Target, a DinB family protein from Saprospirales: MDCKEGNEYILRQIDDLLLQVDREIYARPLDLFQGATIGQHIRHILNFYQALLRGADKGLIDYADRERDLQIEQDPALARQVFLYVSRDIQGLDEERELPVLADFIPDKAVGRPIVQSTLGRELMFAFDHAVHHLAMVRIGLQVSHPDLHLQEELGVAPSTLKFQKEQNSAS

Starting minibinder, the first reference: SNLTPKEVVEYLMQVANTFFPDQKERLVGTNMRLFEAGLSDEETEREIRRDLSNFFPDQEDIDLDAGLLLGLVKAYKKAKRQ

Predicted starting complex, target first:
């Protein structure tokens, strides 16, 4: 499984999740999130992929280069449509391609932002990890607020954690 | 639904294992300190943000993570009082 296949795996999980939530659940301010929403987490995942793809097109990745489309936070069907474009565009990437990434280590605008050399494959690994992080929060929020939803076991769980859990279950 | 103290710890471990596998003892330790402290919500949020700032340069990630962690601290305190 290469990095594009790994990201297709997580994008499939996002699609399954978005089919299970209507607009009310998706945009609902959750007390556990201090008023943030499932939709905000999903938009953050999407913005990260879009910054990666836009940077691949420009020849420089900048994860701070993002647009806040508030409709994405309000409409899971719209989010699904935009994720289909992300899935398609990822398939066109060359994982071996080297390109610079504009880093952002310190939240002080007076400090310069260094450029780090990377590959699209390495950045796709980072995008996967970033998505798992937000999906872990989404899982917890939904487990608390809507316990009747049947979430996939893999949603928001790191691959290493799933391997350990399978080893424990297989030993019985 | 009402969270038990055990469920809150389990959710903290889910966050730690997914994003901070090398730092999970620090994250759990920080949140256990916050569970038992008599801090106001503002003080608790400030402590959470301070601990997270070393892991996330993106302010929006810090905001979302702090929101969840504060929510778990509040749920734990409520469950312990009942």
């Amino acid at each position: 499984m290469d990095c594009k296949e790994g990201n297709e795996y997580i994008l499939r999980q996002i699609d399954d999740l978005l089919l299970q939530v209507d607009r009310e659940i998706y945009a609902r301010p959750l007390d556990l999130f201090q008023g943030a929403t499932i939709g905000q987490h999903i938009r953050h995942i999407l913005n990260f992929y879009q910054a990666l793809l836009r940077g691949a097109d420009k020849g420089l990745i900048d994860y701070a280069d993002r647009e806040r489309d508030l409709q994405i936070e309000q409409d899971p069907a719209l989010a699904r449509q935009v994720f289909l474009y992300v899935s398609r565009d990822i398939q066109g990437l060359d994982e071996e391609r080297e390109l610079p990434v504009l880093a952002d280590f310190i939240p002080d605008k007076a400090v310069g932002r260094p450029i780090v050399q990377s590959t699209l494959g390495r950045e796709l690994m980072f995008a996967f990890d970033h998505a798992v992080h937000h999906l872990a929060m989404v899982r917890i929020g939904l487990q608390v607020s809507h316990p009747d939803l049947h979430l996939q076991e893999e949603l928001g769980v790191a691959p290493s954690t799933l391997k350990f859990q399978k080893e424990q279950n297989s030993a019985s | 639904s009402n969270l038990t103290p055990k469920e809150v710890v389990e959710y903290l471990m889910q966050v730690a294992n997914t994003f901070f596998p090398d730092q999970k003892e620090r994250l759990v330790g920080t949140n256990m300190r916050l569970f038992e402290a008599g801090l106001s919500d503002e003080e608790t949020e400030r402590e959470i943000r301070r601990d997270l700032s070393n892991f996330f340069p993106d302010q929006e990630d810090i905001d979302l993570d702090a929101g969840l962690l504060l929510g778990l601290v509040k749920a734990y305190k409520k469950a312990k009082r009942q």

The structures and binding effects below are computed estimates, and none was measured.

## Variant 1: F19L+G71K

Binder Phe19, in a loop, rested against target His133, while Gly71 in helix 4 grazed target Leu32 and Gln34. Predicted binding was greatly reduced. The variant could not be placed reliably on the target. Losing the aromatic ring or crowding a lysine into glycine's space could have been responsible.

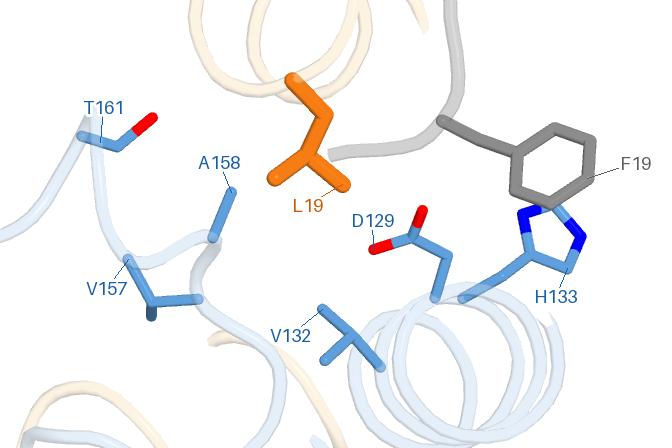
F19L laid onto the reference pose near target Val132 and His133, with the old side chain gray, the new one orange and target residues blue. Only one of the repeated predictions is pictured each time, with dashes for its possible hydrogen bonds; only those that persist from model to model count as bonds in the text.

## Variant 2: L3V+L72A

The binder's loop residue Leu3 touched target Val144, and Leu72 in helix 4 touched target Leu32. Shortening both was predicted to be strongly deleterious. No dependable binding mode emerged, perhaps because hydrophobic contact was lost, though neither mutation was tested alone.

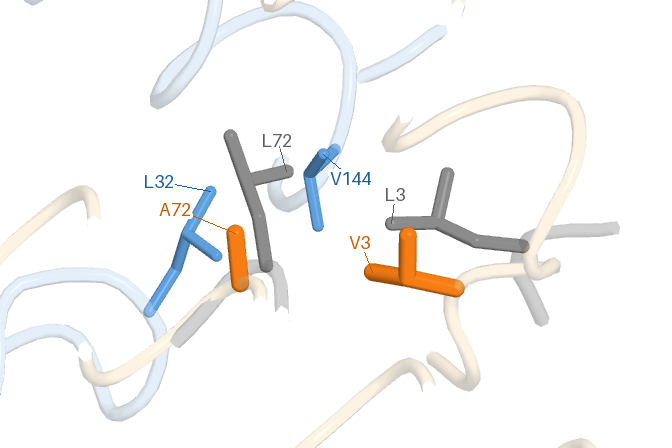
L3V+L72A with target Leu32 and Val144.

## Variant 3: Y11W+G71A

Tyr11 in binder helix 1 lay against target Ile140, Gln143 and Val144, and Gly71 was close to target Leu32 and Gln34. Predicted affinity decreased sharply. Trp11 kept only Ile140, Ala71 met Leu32, and binder Lys74 lost its hydrogen bond to Gln34. Added bulk at either site may have disturbed the fit.

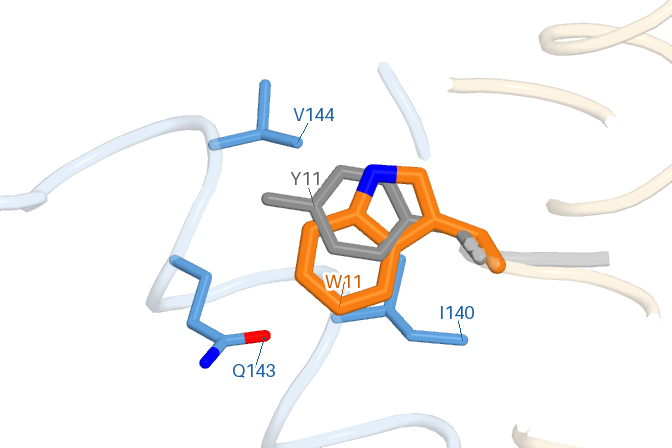
Y11W with target Ile140, Gln143 and Val144.

## Variant 4: L68K+K74R

In binder helix 4, Leu68 sat among target Leu32, Phe33, Met137 and Ile140, and Lys74 hydrogen-bonded to target Gln34. The pair was predicted to destabilize the complex severely. The binder's placement became uncertain. Burying a charge in that hydrophobic pocket was a plausible cause, although Arg74 may have contributed.

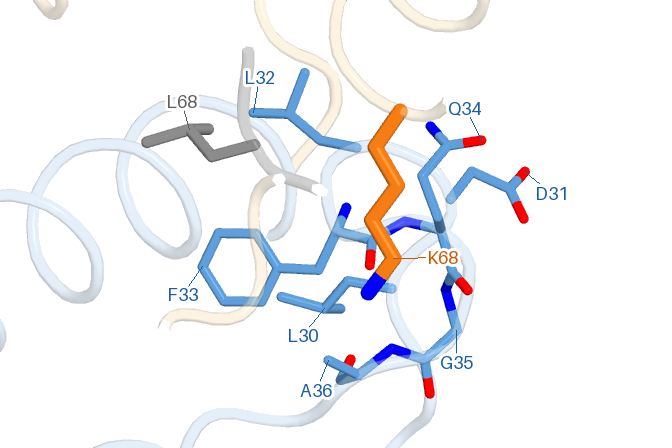
L68K laid onto the reference pose near target Leu32, Phe33 and Gln34.

## Variant 5: F56M+L68E

Binder Phe56, in a loop, contacted target His133, and Leu68 filled the hydrophobic pocket. Predicted binding fell steeply, leaving no trustworthy pose. With variant 4, this suggested that the pocket disfavored either charge, since burial strips a charged group of water. Both variants, however, carried another mutation.

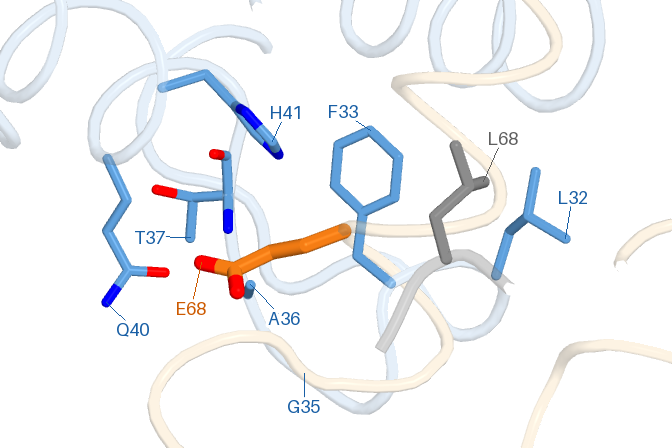
L68E laid onto the reference pose near target Leu32, Phe33 and His41.

## Variant 6: L70F+L72V

Leu70 and Leu72 of binder helix 4 leaned on target Gln34 and Leu32, respectively. The mutations were predicted to be highly deleterious. The model found no convincing arrangement of the complex. The larger ring may have fitted poorly, or valine, a weaker helix former, may have unsettled the helix.

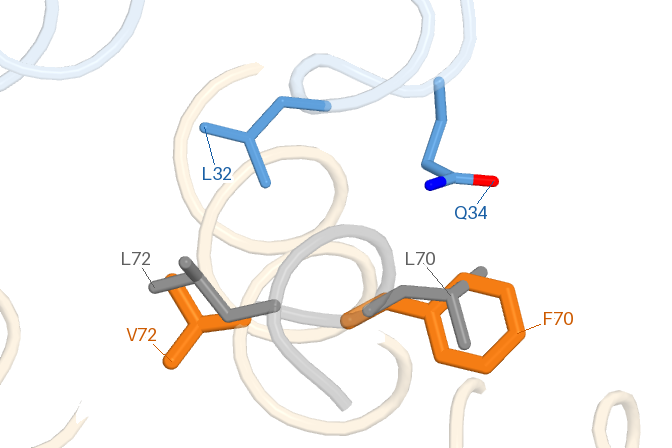
L70F+L72V with target Leu32 and Gln34.

## Variant 7: K6E+D58E

Lys6 in binder helix 1 had no lasting target contact, while the loop residue Asp58 formed a salt bridge with target Arg66. Predicted affinity increased greatly, and this variant became the reference. Glu6 still made no steady contact, and Glu58 gave up the bridge and only brushed target Asp104. Elsewhere, binder Thr18 traded target Ala136 for packing and a hydrogen bond with His133, Leu64 reached target Gln40, and Leu72 left target Leu32. The mutated residues' own contacts did not explain the gain.

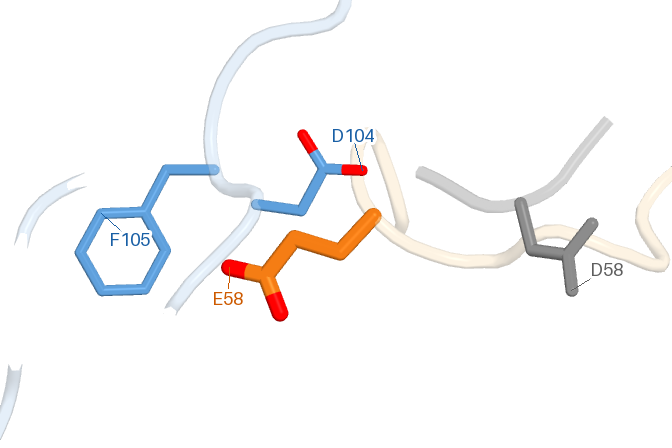
D58E with target Asp104 and Phe105, the old binder laid onto the new pose.

## Variant 8: F19W+E60D

Binder Phe19 touched target His133, and Glu60 in helix 4 formed salt bridges with target Arg66 and Arg68. The combination was predicted to be neutral and was not kept. Trp19 hydrogen-bonded to His133 and reached target Met137, but the shorter Asp60 retained only Arg66. Binder Thr18 lost His133, and Asp61 lost its hydrogen bond to target His134. Gains and losses may have cancelled.

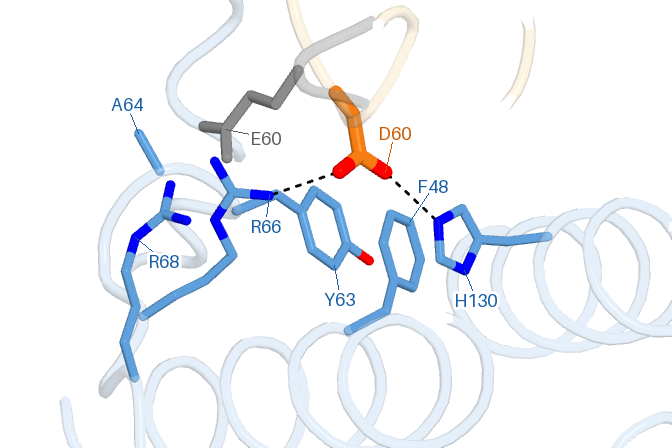
E60D with target Phe48, Arg66 and Arg68.

## Variant 9: Y11Q+D65Q

Binder Tyr11 covered target Ile140, Gln143 and Val144, while Asp65 in helix 4 hydrogen-bonded to target His133 and touched Met137. Predicted binding was essentially unchanged, so the reference stood. Gln11 held only Ile140, and Gln65 reproduced the aspartate's contacts. Position 65 apparently could manage with an uncharged hydrogen-bonding group, and the ring at 11 seemed dispensable in this pairing.

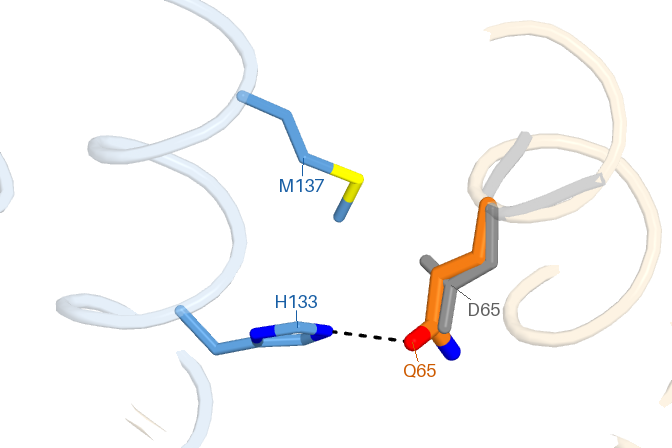
D65Q with target His133 and Met137.

## Variant 10: L3K+E58Q

Binder Leu3 lay on target Val144, and Glu58 was just within reach of target Asp104. Predicted affinity hardly moved, and neither mutation was retained. Both contacts persisted. Lysine's hydrocarbon stem probably stood in for leucine, and the charge at 58 seemed to matter little.

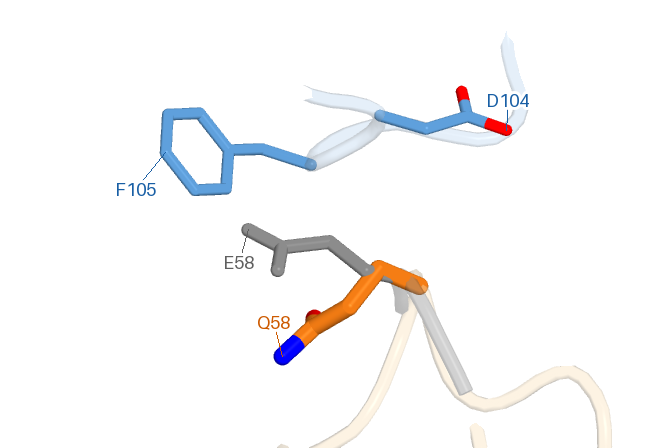
E58Q with target Asp104 and Phe105.

## Variant 11: S1W+K74I

The binder's N-terminal Ser1 skimmed target Val144, and Lys74 donated a hydrogen bond to target Gln34. A large drop in binding was predicted. No pose could be assigned with confidence. Isoleucine's side chain cannot make that hydrogen bond, but the bulky terminal tryptophan was also a possible cause.

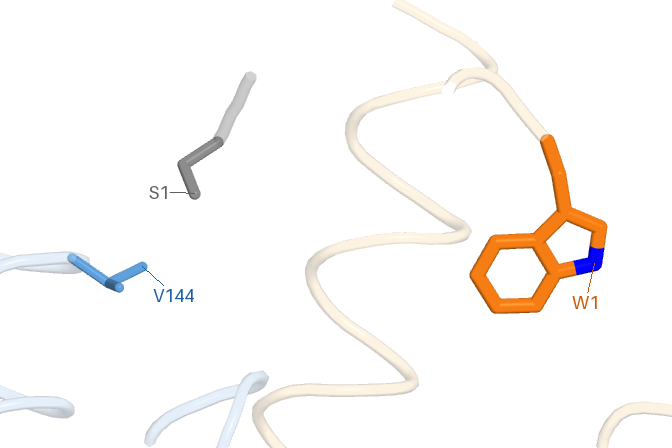
S1W laid onto the reference pose near target Val144.

## Variant 12: Q14M+E58D

Gln14 in binder helix 1 made only glancing contact with target Ala136, Arg139, Ile140 and Gln143, as Glu58 did with target Asp104. The pair was predicted to be beneficial and became the reference, with Glu6 carried along. Met14 settled against Arg139 and Ile140, and the restored Asp58 regained its salt bridge to target Arg66. Binder Leu64 exchanged target Gln40 for His134. Methionine's flexible, nonpolar chain likely suited isoleucine and the arginine stem, although its effect was not separated from the reversion.

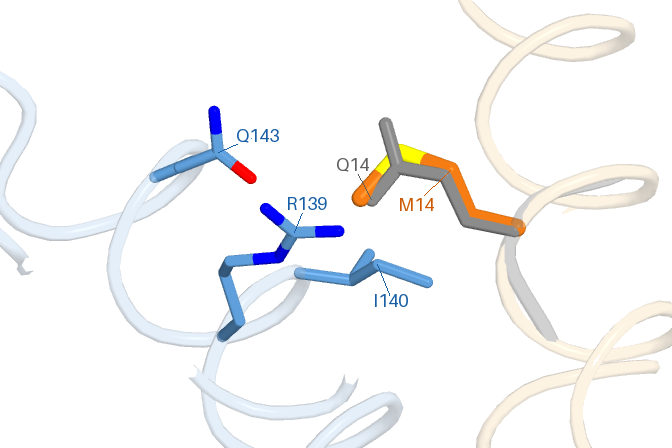
Q14M with target Arg139, Ile140 and Gln143.

## Variant 13: D61S+K74Y

Asp61 in binder helix 4 hydrogen-bonded to target His44, His130 and His134, and Lys74 to target Gln34. These mutations were predicted to destabilize the complex greatly. The binding mode was no longer well defined. Serine was probably too short to span the histidines, though every variant replacing Lys74 had also fared poorly.

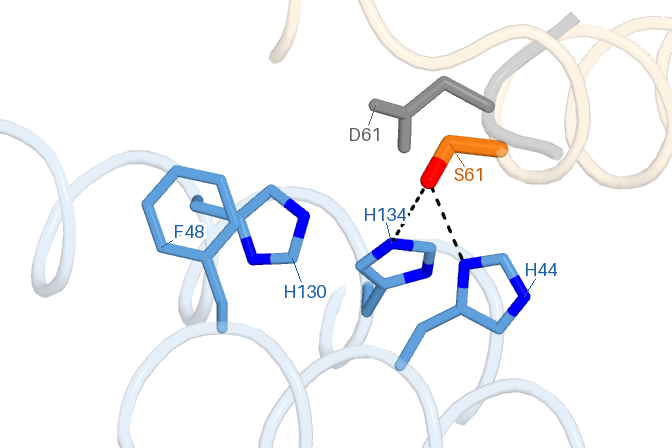
D61S with target His44, Phe48, His130 and His134.

## Variant 14: D58N+L68F

Binder Asp58 paired with target Arg66, and Leu68 nestled among target Leu32, Phe33, Met137 and Ile140. The predicted effect was neutral, and the reference stayed. Phe68 kept all the pocket contacts, while Asn58 swapped the salt bridge for contact with target Phe48. Binder Met14 lost target Arg139, and Gly67 lost a backbone hydrogen bond to target Gln34. The pocket appeared to accept a larger residue that remained hydrophobic.

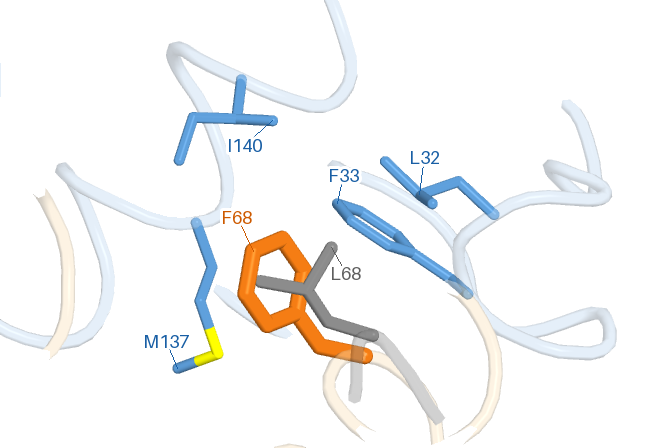
L68F with target Leu32, Phe33, Met137 and Ile140.

## Variant 15: L3M+F56L

Binder Leu3 contacted target Val144, while Phe56 now only grazed target His133. Predicted binding stayed about level, and the variant was set aside. Met3 maintained the Val144 contact, and Leu56 had no consistent partner. Both positions seemed peripheral, which pointed toward L68E as the larger problem in variant 5.

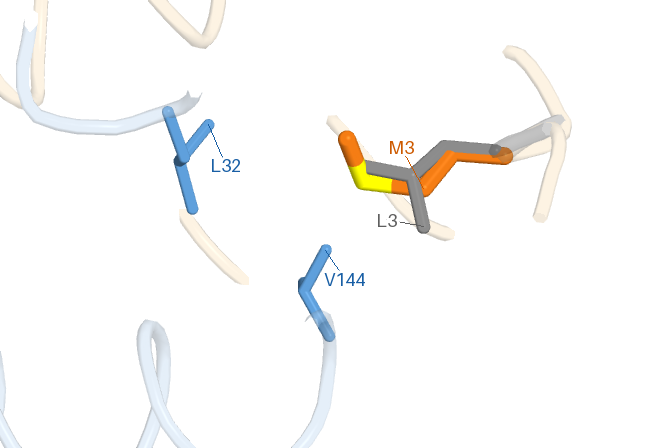
L3M with target Leu32 and Val144.

## Final design

Variant 12 was the best overall. It differed from the start by K6E+Q14M, and its predicted binding was greatly improved, with a confidently modelled interface.

Final sequence: SNLTPEEVVEYLMMVANTFFPDQKERLVGTNMRLFEAGLSDEETEREIRRDLSNFFPDQEDIDLDAGLLLGLVKAYKKAKRQ

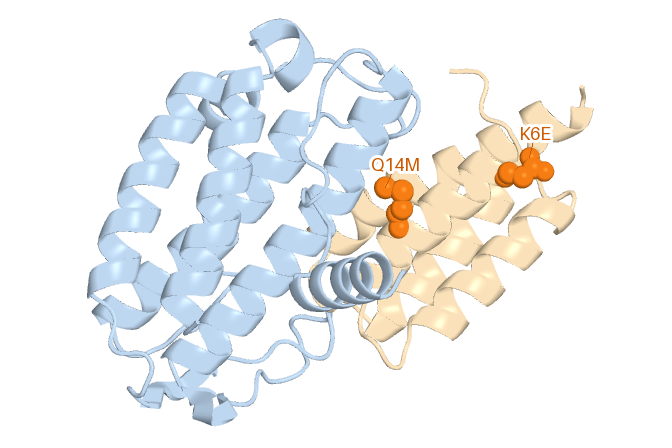
The final complex, with the target pale blue, the binder pale orange and side chains differing from the start as orange spheres.

## What the target wants

Because mutations came in pairs, preferences at single positions remained inferences. The predictions favored an interface centered on binder helix 4: aspartate at 61 facing target His44, His130 and His134, leucine at 64 alongside, and an acid at 60 for target Arg66. Position 65 suited a hydrogen-bonding partner for target His133, either aspartate or glutamine. Position 68 suited leucine or phenylalanine in the pocket of target Leu32, Phe33, Met137 and Ile140.

Outside that helix, the predictions favored methionine at binder position 14 against target Arg139 and Ile140, with tyrosine or glutamine at 11 and an aromatic residue at 19 near target His133. Glu6 accompanied the largest gain without an evident contact, while positions 3, 56 and 58 tolerated some variety.

The changes to avoid, on these predictions, were a charge at 68, a shorter side chain at 61, and alterations to binder Leu70, Gly71, Leu72 or Lys74 near target Leu32 and Gln34.